# Computed effects of substitutions in a 65-residue minibinder for Cmr5

The target is the CRISPR type III-B/RAMP module-associated protein Cmr5 from *Saccharopolyspora*.

Target sequence: MTQRIDQELAVTAATALRDVEIGPELLSVLRSLPVLIHNNGLVMASTYLLSKADKAHDDDRHWRVARTILTEAARVIQLDPRDRPLDILDQLSGTDGTKYAVAQRRAQELATWLSRVGSAKAAETSS

Starting minibinder, the first parent sequence: MELEELEELREDLEKLLRILRKWFKRLARSGSYSDPGRNFFKYLLKVYLNLLEEVEEEREERRRR

Predicted starting complex, target first:
């Protein structure tokens, strides 16, 4: 059970970053994101991530990472699906504290996988 | 960017600001924030308020054309 969830999160992270160029700014954000969620919570960490986006669209890499994390957080606590990070944040901000904590923990686990995948992709590009 | 896209962006930024303010009030009521967390919130507010101002200025410039 736990091993299957890790595999699913790894696939989700790899898929989200498959066509994404990992530059220094994005890599720095990906590496800090698990700690940012831990220290400041999912809502504020996500809005920080969105502040790095140049477009409100999925071809923006910061926007896509934010959508990926928020989609998984909402999925694990069974919120109605939403496509836009903003709408998911609205849902999460109204979620009871116990459910929110579960969503935040899952988002932090996924952020850790995004950090691992981003680092691996960045290392591949520099070689 | 077209006026329609700028209006959608303005609405999204206002919604984001409402979410941030509501969320921080929730954290304050529960006592679940710190001085670094308060500073991070202020930073995010500044970022998004500046973005909203830029969008409003661009909308006004486009209307004059």
């Amino acid at each position: 059970m736990t091993q299957r969830i890790d595999q699913e999160l790894a696939v989700t992270a790899a898929t989200a970053l498959r066509d994404v160029e990992i530059g220094p700014e994005l890599l720095s954000v990906l590496r800090s994101l698990p700690v940012l969620i831990h220290n400041n919570g999912l809502v504020m960490a996500s809005t920080y991530l969105l502040s790095k986006a140049d477009k409100a669209h999925d071809d923006d890499r910061h926007w896509r990472v934010a959508r990926t994390i928020l989609t998984e957080a909402a999925r694990v606590i069974q919120l109605d699906p939403r496509d836009r990070p903003l709408d998911i944040l609205d849902q999460l901000s109204g979620t009871d504290g116990t459910k929110y904590a579960v969503a935040q923990r899952r988002a932090q686990e996924l952020a850790t996988w995004l950090s691992r995948v981003g680092s691996a992709k960045a290392a591949e590009t520099s070689s | 960017m077209e006026l329609e896209e700028l209006e959608e962006l303005r609405e999204d930024l206002e919604k984001l600001l409402r979410i941030l303010r509501k969320w921080f009030k929730r954290l304050a009521r529960s006592g679940s924030y710190s001085d670094p967390g308060r500073n991070f919130f202020k930073y995010l507010l500044k970022v998004y308020l500046n973005l909203l101002e830029e969008v409003e200025e661009e909308r006004e410039e486009r209307r004059r054309r």

Structures and binding effects alike are computed, not measured: each effect is a call based on how a structure prediction model scored the interface.

## D12I

Residue D12 lies in helix 1 of the binder. In the parent sequence it forms a salt bridge with target R84 and rests against target L86. The substitution replaces its acidic side chain with a greasy, uncharged one.

It is binding to the target that is assessed for the D12I variant; the variant is predicted to bind less strongly than the parent sequence, which is retained. The model does not settle on a placement for I12, so its contacts cannot be read. A likely reason is the lost charge, since isoleucine cannot pair with R84.

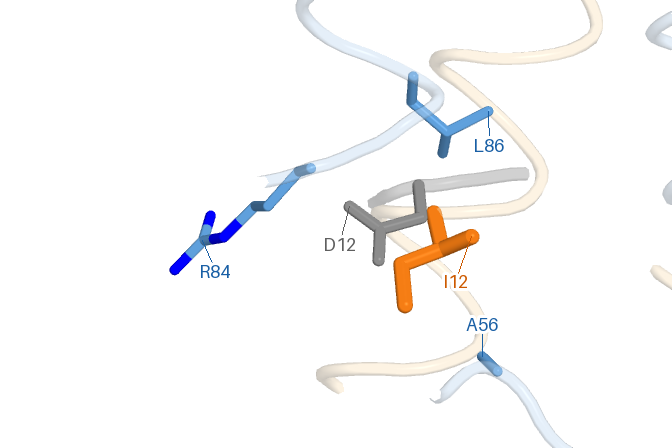
Close-up of D12I with target residues A56, R84 and L86; the old side chain is gray, the new one orange and the target blue. Here and below, any dashes link polar atoms that lie close in one sampled model; the text counts only contacts that most of the models share.

## R26K

R26, further along helix 1, uses its side chain to hydrogen-bond to the backbone of target S93 and T95. Lysine keeps the positive charge but has a different polar end group.

The R26K variant probably binds less strongly, by a plain margin in the prediction, and the parent sequence stands. No reliable position emerges for K26. Because the charge is unchanged, the result suggests that arginine's larger hydrogen-bonding group matters here.

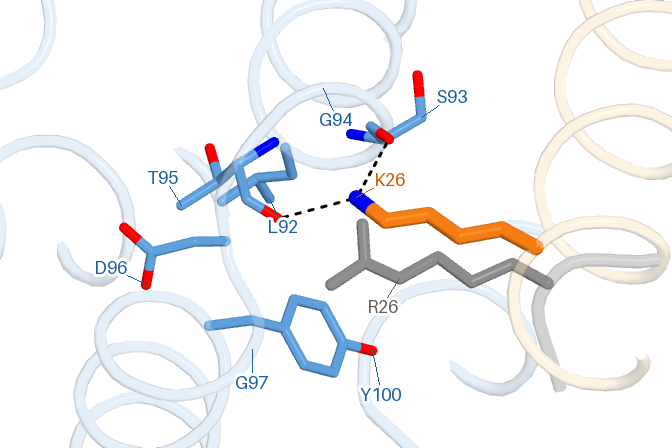
Close-up of R26K with target residues L92, S93, G94, T95, D96, G97 and Y100.

## I19G

I19 sits in the middle of helix 1, where its side chain rests against target L89 and D90. Glycine removes that side chain altogether.

If I19G is tested, it should come out far behind the parent sequence, according to the prediction; the isoleucine stays. The model gives no dependable arrangement around G19. The probable cause is the loss of the greasy surface that covers L89.

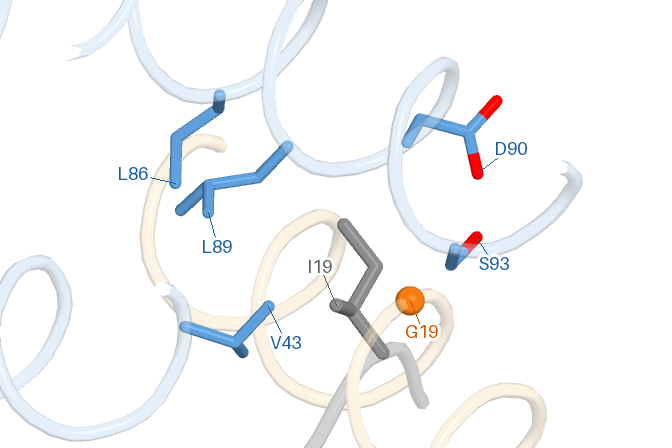
Close-up of I19G with target residues V43, L86, L89, D90 and S93.

## I19L

The same isoleucine, with the same contacts to target L89 and D90, is now exchanged for leucine. The two side chains match in size and greasiness but branch at different points.

The I19L mutation is predicted to compromise affinity for the target, plainly though less severely than a large loss, and it is not carried forward. Again the model leaves the new side chain without a trustworthy placement. Contacts therefore do not explain the result; the difference in branching is a possible reason.

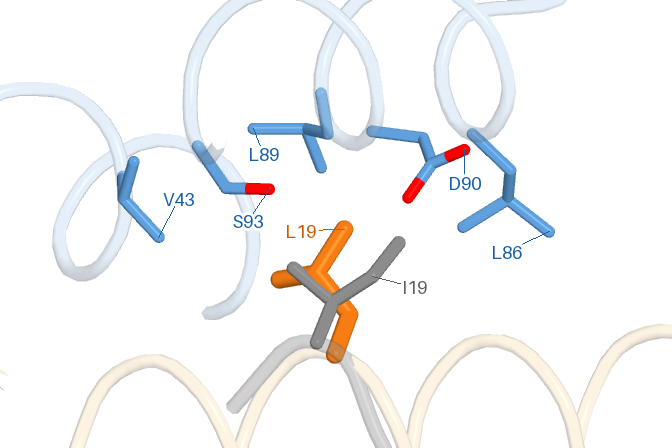
Close-up of I19L with target residues V43, L86, L89, D90 and S93.

## F40Y

F40 belongs to helix 2 of the binder and lies against target L36, N40, M44 and Y48. Tyrosine keeps the aromatic ring and adds a hydroxyl group.

It is binding to the target that is assessed for the F40Y variant; the variant is predicted to bind less strongly than the parent sequence, which is kept. The model offers no firm position for Y40. The added polar group may be poorly suited to a site lined partly by L36 and M44.

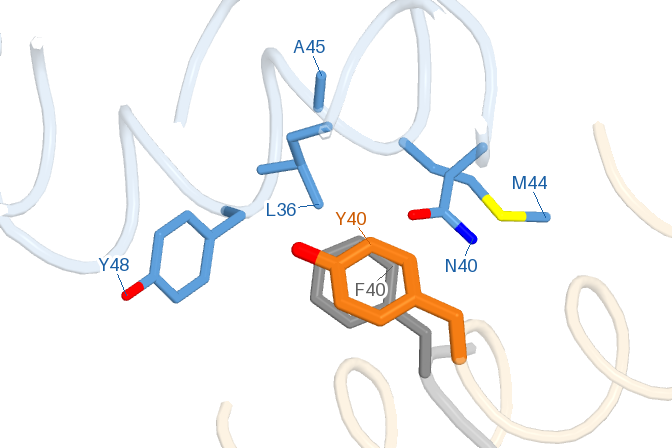
Close-up of F40Y with target residues L36, N40, M44, A45 and Y48.

## L9V

L9 is near the start of helix 1 and has no lasting contact with the target. Valine is also greasy, but smaller.

The L9V variant probably binds more strongly, the prediction being a plain gain, so V9 enters the parent sequence. The new side chain rests against target K55, in a loop. This added contact may contribute, with the smaller valine fitting beside the lysine's carbon chain.

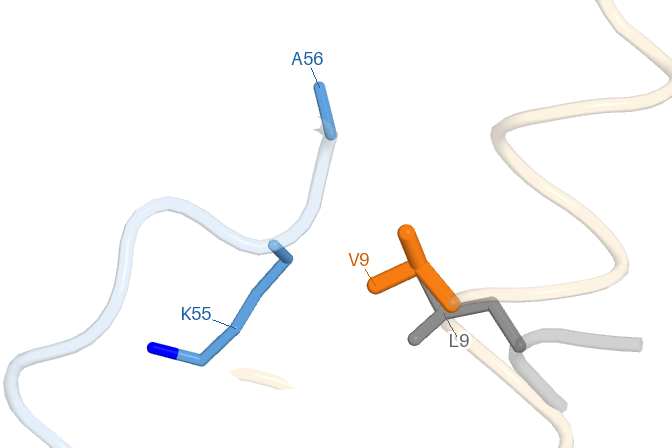
Close-up of L9V with target residues K55 and A56.

## I19V + Y43F

Two substitutions are made together. I19 contacts target L89 and D90 from helix 1, while Y43 in helix 2 lies against target Y48. Valine trims the first side chain; phenylalanine removes the hydroxyl group of the second.

If I19V + Y43F is tested, it should come out level with the parent sequence, by this prediction, and neither change is adopted. V19 and F43 keep the contacts of the residues they replace, and binder K22 gains a salt bridge with target D90. Valine shares isoleucine's branching point, which may help it to substitute, but the pair does not show what each change does alone.

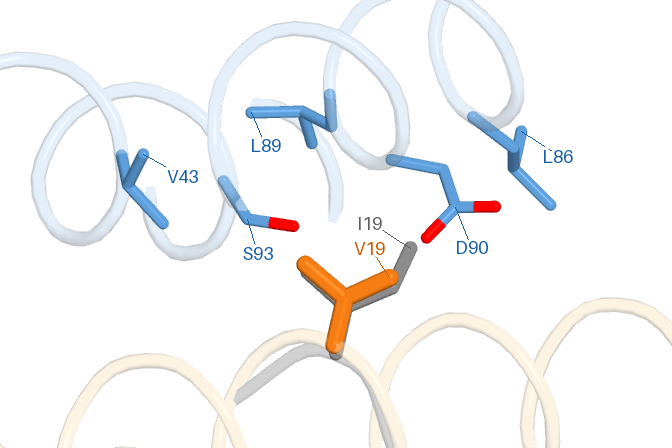
Close-up of I19V with target residues V43, L86, L89, D90 and S93.

## L44E

L44 lies in helix 2, against target M44 and Y48. Glutamate puts a negative charge where there was a greasy side chain.

The L44E mutation is predicted to compromise affinity for the target by a large margin, and L44 remains. No credible placement is found for E44. The likely problem is a charge set among greasy and aromatic neighbors, with no positively charged partner among the residues that L44 touches.

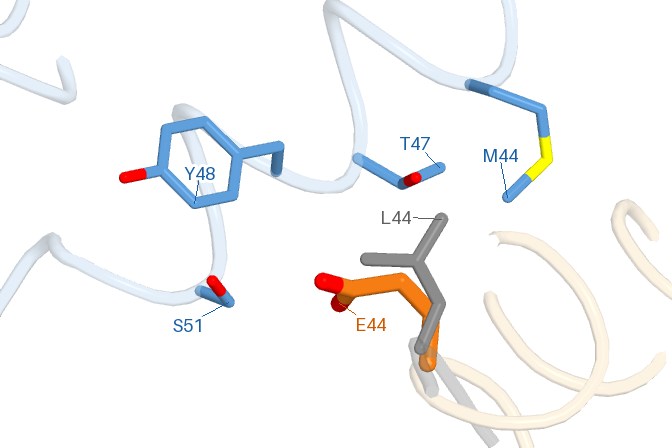
Close-up of L44E with target residues M44, T47, Y48 and S51.

## L13M

L13 is in helix 1 but makes no steady contact with the target. Methionine is a greasy side chain of similar size.

It is binding to the target that is assessed for the L13M variant; the variant is predicted to bind about as strongly as the parent sequence, which is left unchanged. M13 likewise has no steady target contact. Greasy character is preserved, which is consistent with the small effect.

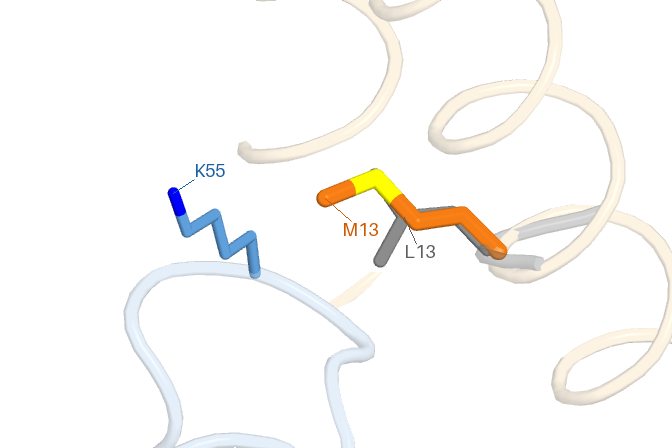
Close-up of L13M with target residue K55.

## L13Q

At the same position, glutamine now replaces leucine. The side chain remains uncharged but becomes polar, and the parent residue still has no steady target contact to lose.

The L13Q variant probably binds far less strongly, and the prediction leaves L13 in place. The model does not fix a position for Q13, and target contacts do not explain the size of the loss. Since methionine is tolerated here, a need for a greasy side chain, perhaps within the binder itself, is a reasonable inference.

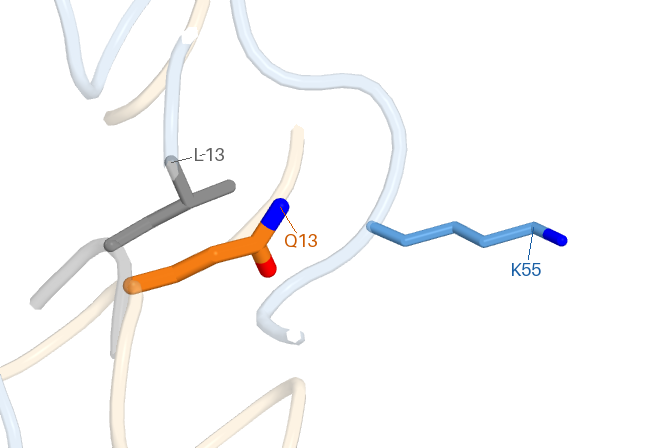
Close-up of L13Q with target residue K55.

## E8K

E8 is near the start of helix 1, without a steady target contact. Lysine reverses its charge from negative to positive.

If E8K is tested, it should come out ahead of the parent sequence, as predicted by a plain margin, and K8 is carried forward alongside V9. The new lysine forms a salt bridge with target D58, although it also lies close to the like-charged target R84. Binder K22 gains a salt bridge with target D90. Attraction to D58 probably outweighs the repulsion from R84.

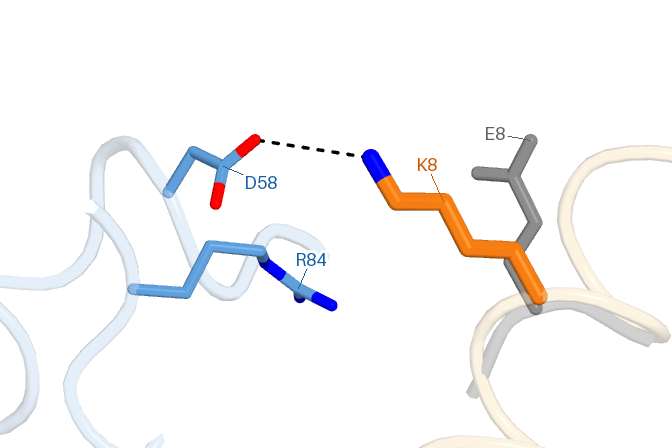
Close-up of E8K with target residues D58 and R84.

## K8A

The newly introduced K8 is paired with target D58 and close to target R84. Alanine removes both the charge and most of the side chain.

The K8A mutation is predicted to compromise affinity for the target, so the lysine is retained. A8 makes no steady contact with the target. The loss fits the view that the salt bridge with D58 is useful, even with R84 nearby.

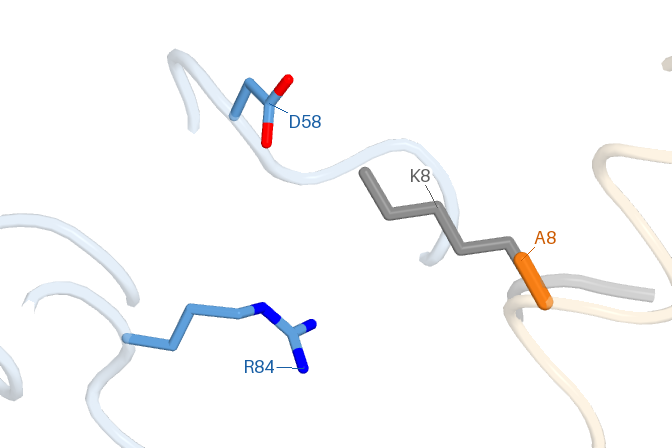
Close-up of K8A with target residues D58 and R84.

## L16I + P36Q

This mutant again combines two changes. L16 in helix 1 rests against target W63 and L86; P36, in helix 2, has no steady target contact. Isoleucine alters the shape of the first side chain, and glutamine gives the second position a longer, polar one.

It is binding to the target that is assessed for the L16I + P36Q variant; the variant is predicted to bind more strongly than the parent sequence, and both substitutions are carried forward. I16 keeps W63 and L86 and adds target T47, while Q36 has only marginal contact with target N39 and N40. The extra contact at T47 may help, but the two contributions cannot be separated.

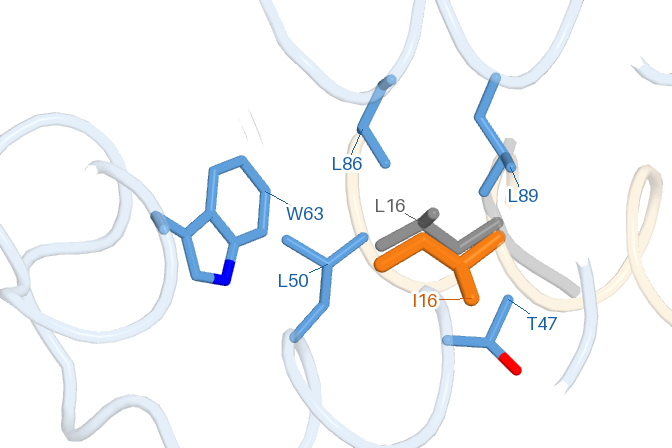
Close-up of L16I with target residues T47, L50, W63, L86 and L89.

## G37Q

G37, in helix 2, has only slight contact with target N40 and M44. Glutamine supplies a side chain where glycine has none.

The G37Q variant probably binds more strongly, a plain gain in the prediction, and Q37 joins the parent sequence. It lies against target M44. Elsewhere, binder L20 gains contact with target T47, and Q36 now rests against target N39. The added side chain likely covers more of the target surface.

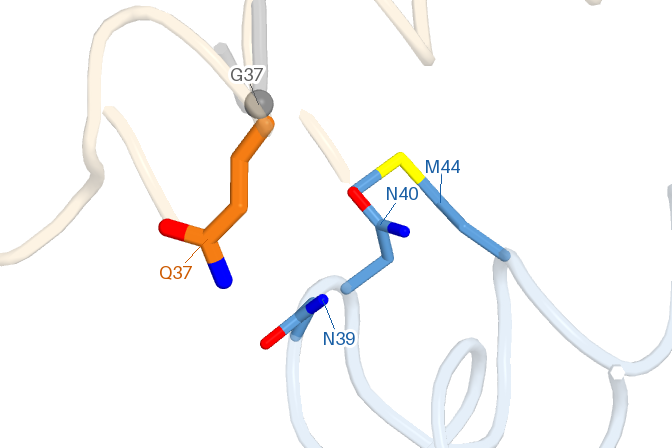
Close-up of G37Q with target residues N39, N40 and M44.

## L51Y

L51 is towards the end of helix 2 and only grazes target S51. Tyrosine brings an aromatic ring and a hydroxyl group.

If L51Y is tested, it should come out level with the parent sequence, according to the prediction, and the leucine is kept. Y51 rests against S51 and its side chain hydrogen-bonds to that residue's backbone, but Q36 loses its contact with target N39. The local gain may be offset by this loss.

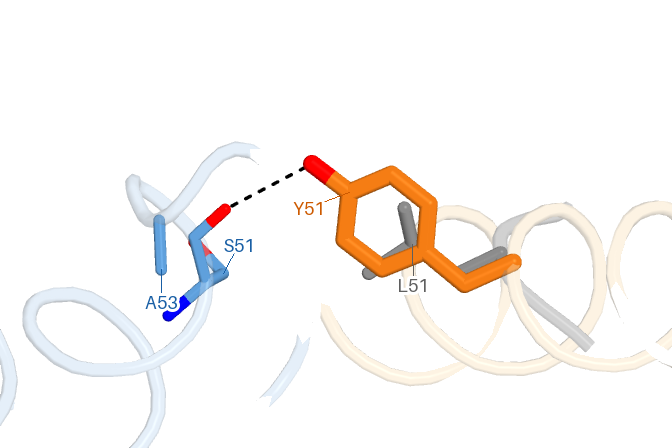
Close-up of L51Y with target residues S51 and A53.

## I19F

I19 is still in contact with target L89 and D90. Phenylalanine is greasy too, but larger and aromatic.

The I19F mutation is predicted to compromise affinity for the target severely, and isoleucine stays. F19 keeps L89 but loses D90, and the salt bridge between binder K22 and target D90 also disappears. The larger ring may be too bulky for this site.

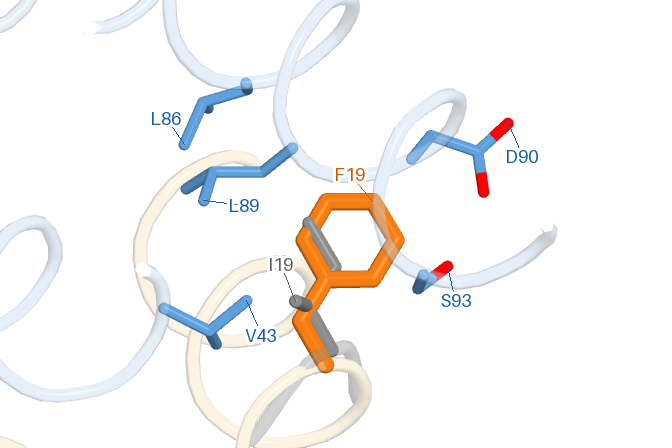
Close-up of I19F with target residues V43, L86, L89, D90 and S93.

## K25R

K25 is in helix 1 and has no steady contact with the target. Arginine preserves its positive charge.

It is binding to the target that is assessed for the K25R variant; the variant is predicted to bind about as strongly as the parent sequence, which does not change. R25 also lacks a steady target contact. The K22 salt bridge with target D90 and the Q36 contact with target N39 are both lost, yet no clear penalty is predicted. The conserved charge, away from the target, fits a small effect.

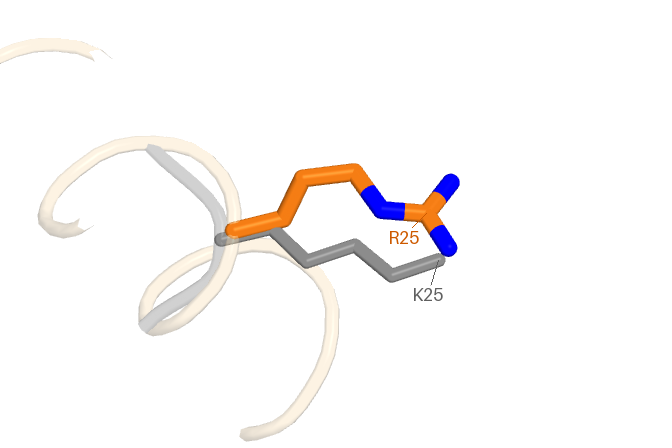
Close-up of K25R, with no target residue close enough to be drawn.

## W23Y + Y48W

Two aromatic residues are changed at once. W23 in helix 1 lies against target V43, S93 and Y100. Y48 in helix 2 contacts target T47 and S51, and its side chain hydrogen-bonds to the backbone of both.

The W23Y + Y48W variant probably binds less strongly, and the prediction leaves both original residues in place. Y23 gains target M44 but loses S93. W48 gains L50 and keeps the hydrogen bond at T47, but loses the one at S51. The K22 and Q36 contacts are lost as well, while Q37 gains a side-chain hydrogen bond to the backbone of target N39. The lost hydrogen bond may contribute, but neither substitution can be blamed alone.

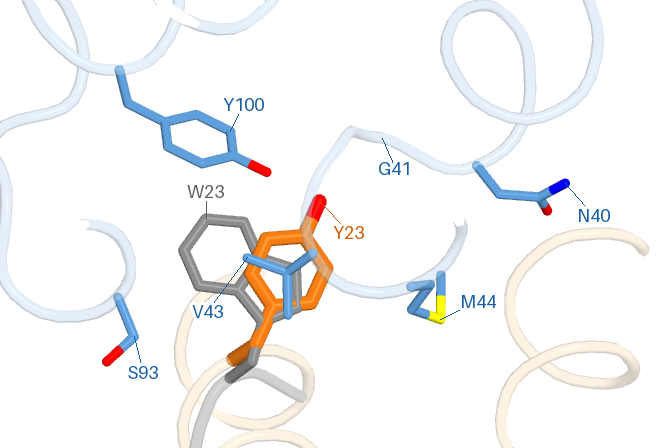
Close-up of W23Y with target residues N40, G41, V43, M44, S93 and Y100.

## Best design overall

The best design carries E8K, L9V, L16I, P36Q and G37Q, and is predicted to bind far more strongly than the starting minibinder.

Final sequence: MELEELEKVREDLEKILRILRKWFKRLARSGSYSDQQRNFFKYLLKVYLNLLEEVEEEREERRRR

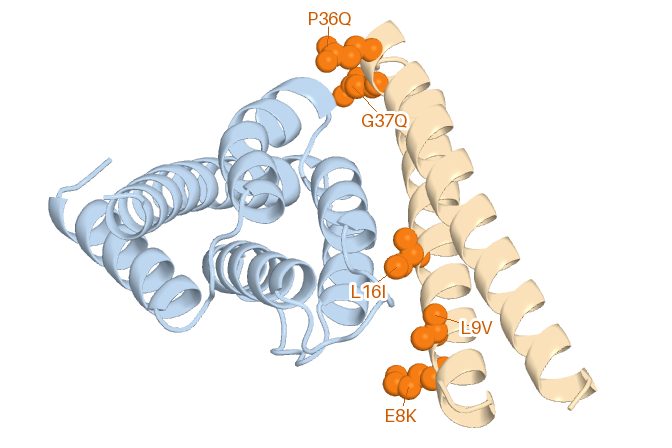
The whole final complex, with the target in pale blue, the binder in pale orange and the side chains that differ from the start as orange spheres.

## What this target wants from a binder

The predictions favor two helices with distinct roles. In helix 1, charged residues should match the target's charges: an acid at position 12 for R84, and a lysine at position 8 for D58. Arginine is preferred over lysine at position 26, where it reaches the backbone of S93 and T95. K15 and K22 can pair with D87 and D90 respectively, though neither was varied, and the K22 contact comes and goes without a consistent effect.

Between these charges, the helix needs greasy side chains of the right shape. Position 19 favors isoleucine; valine appears tolerable, though it was tried only with Y43F. Glycine, leucine and phenylalanine are all disfavored there. Isoleucine at position 16 is promising but was introduced together with P36Q. Position 13 should stay greasy despite having no steady target contact.

In helix 2, the predictions favor phenylalanine at position 40 and a greasy residue at position 44, against the surface around M44 and Y48. Glutamine at position 37 extends this contact; glutamine at position 36 remains a less certain benefit. Keeping W23 and Y48 together is safer than changing both, although their separate roles are unresolved.

The main things to avoid are an acid at position 44, extra polarity at positions 13 and 40, and loss of the charges at positions 8 and 12. A new contact is not enough by itself: L51Y gains one without a predicted improvement.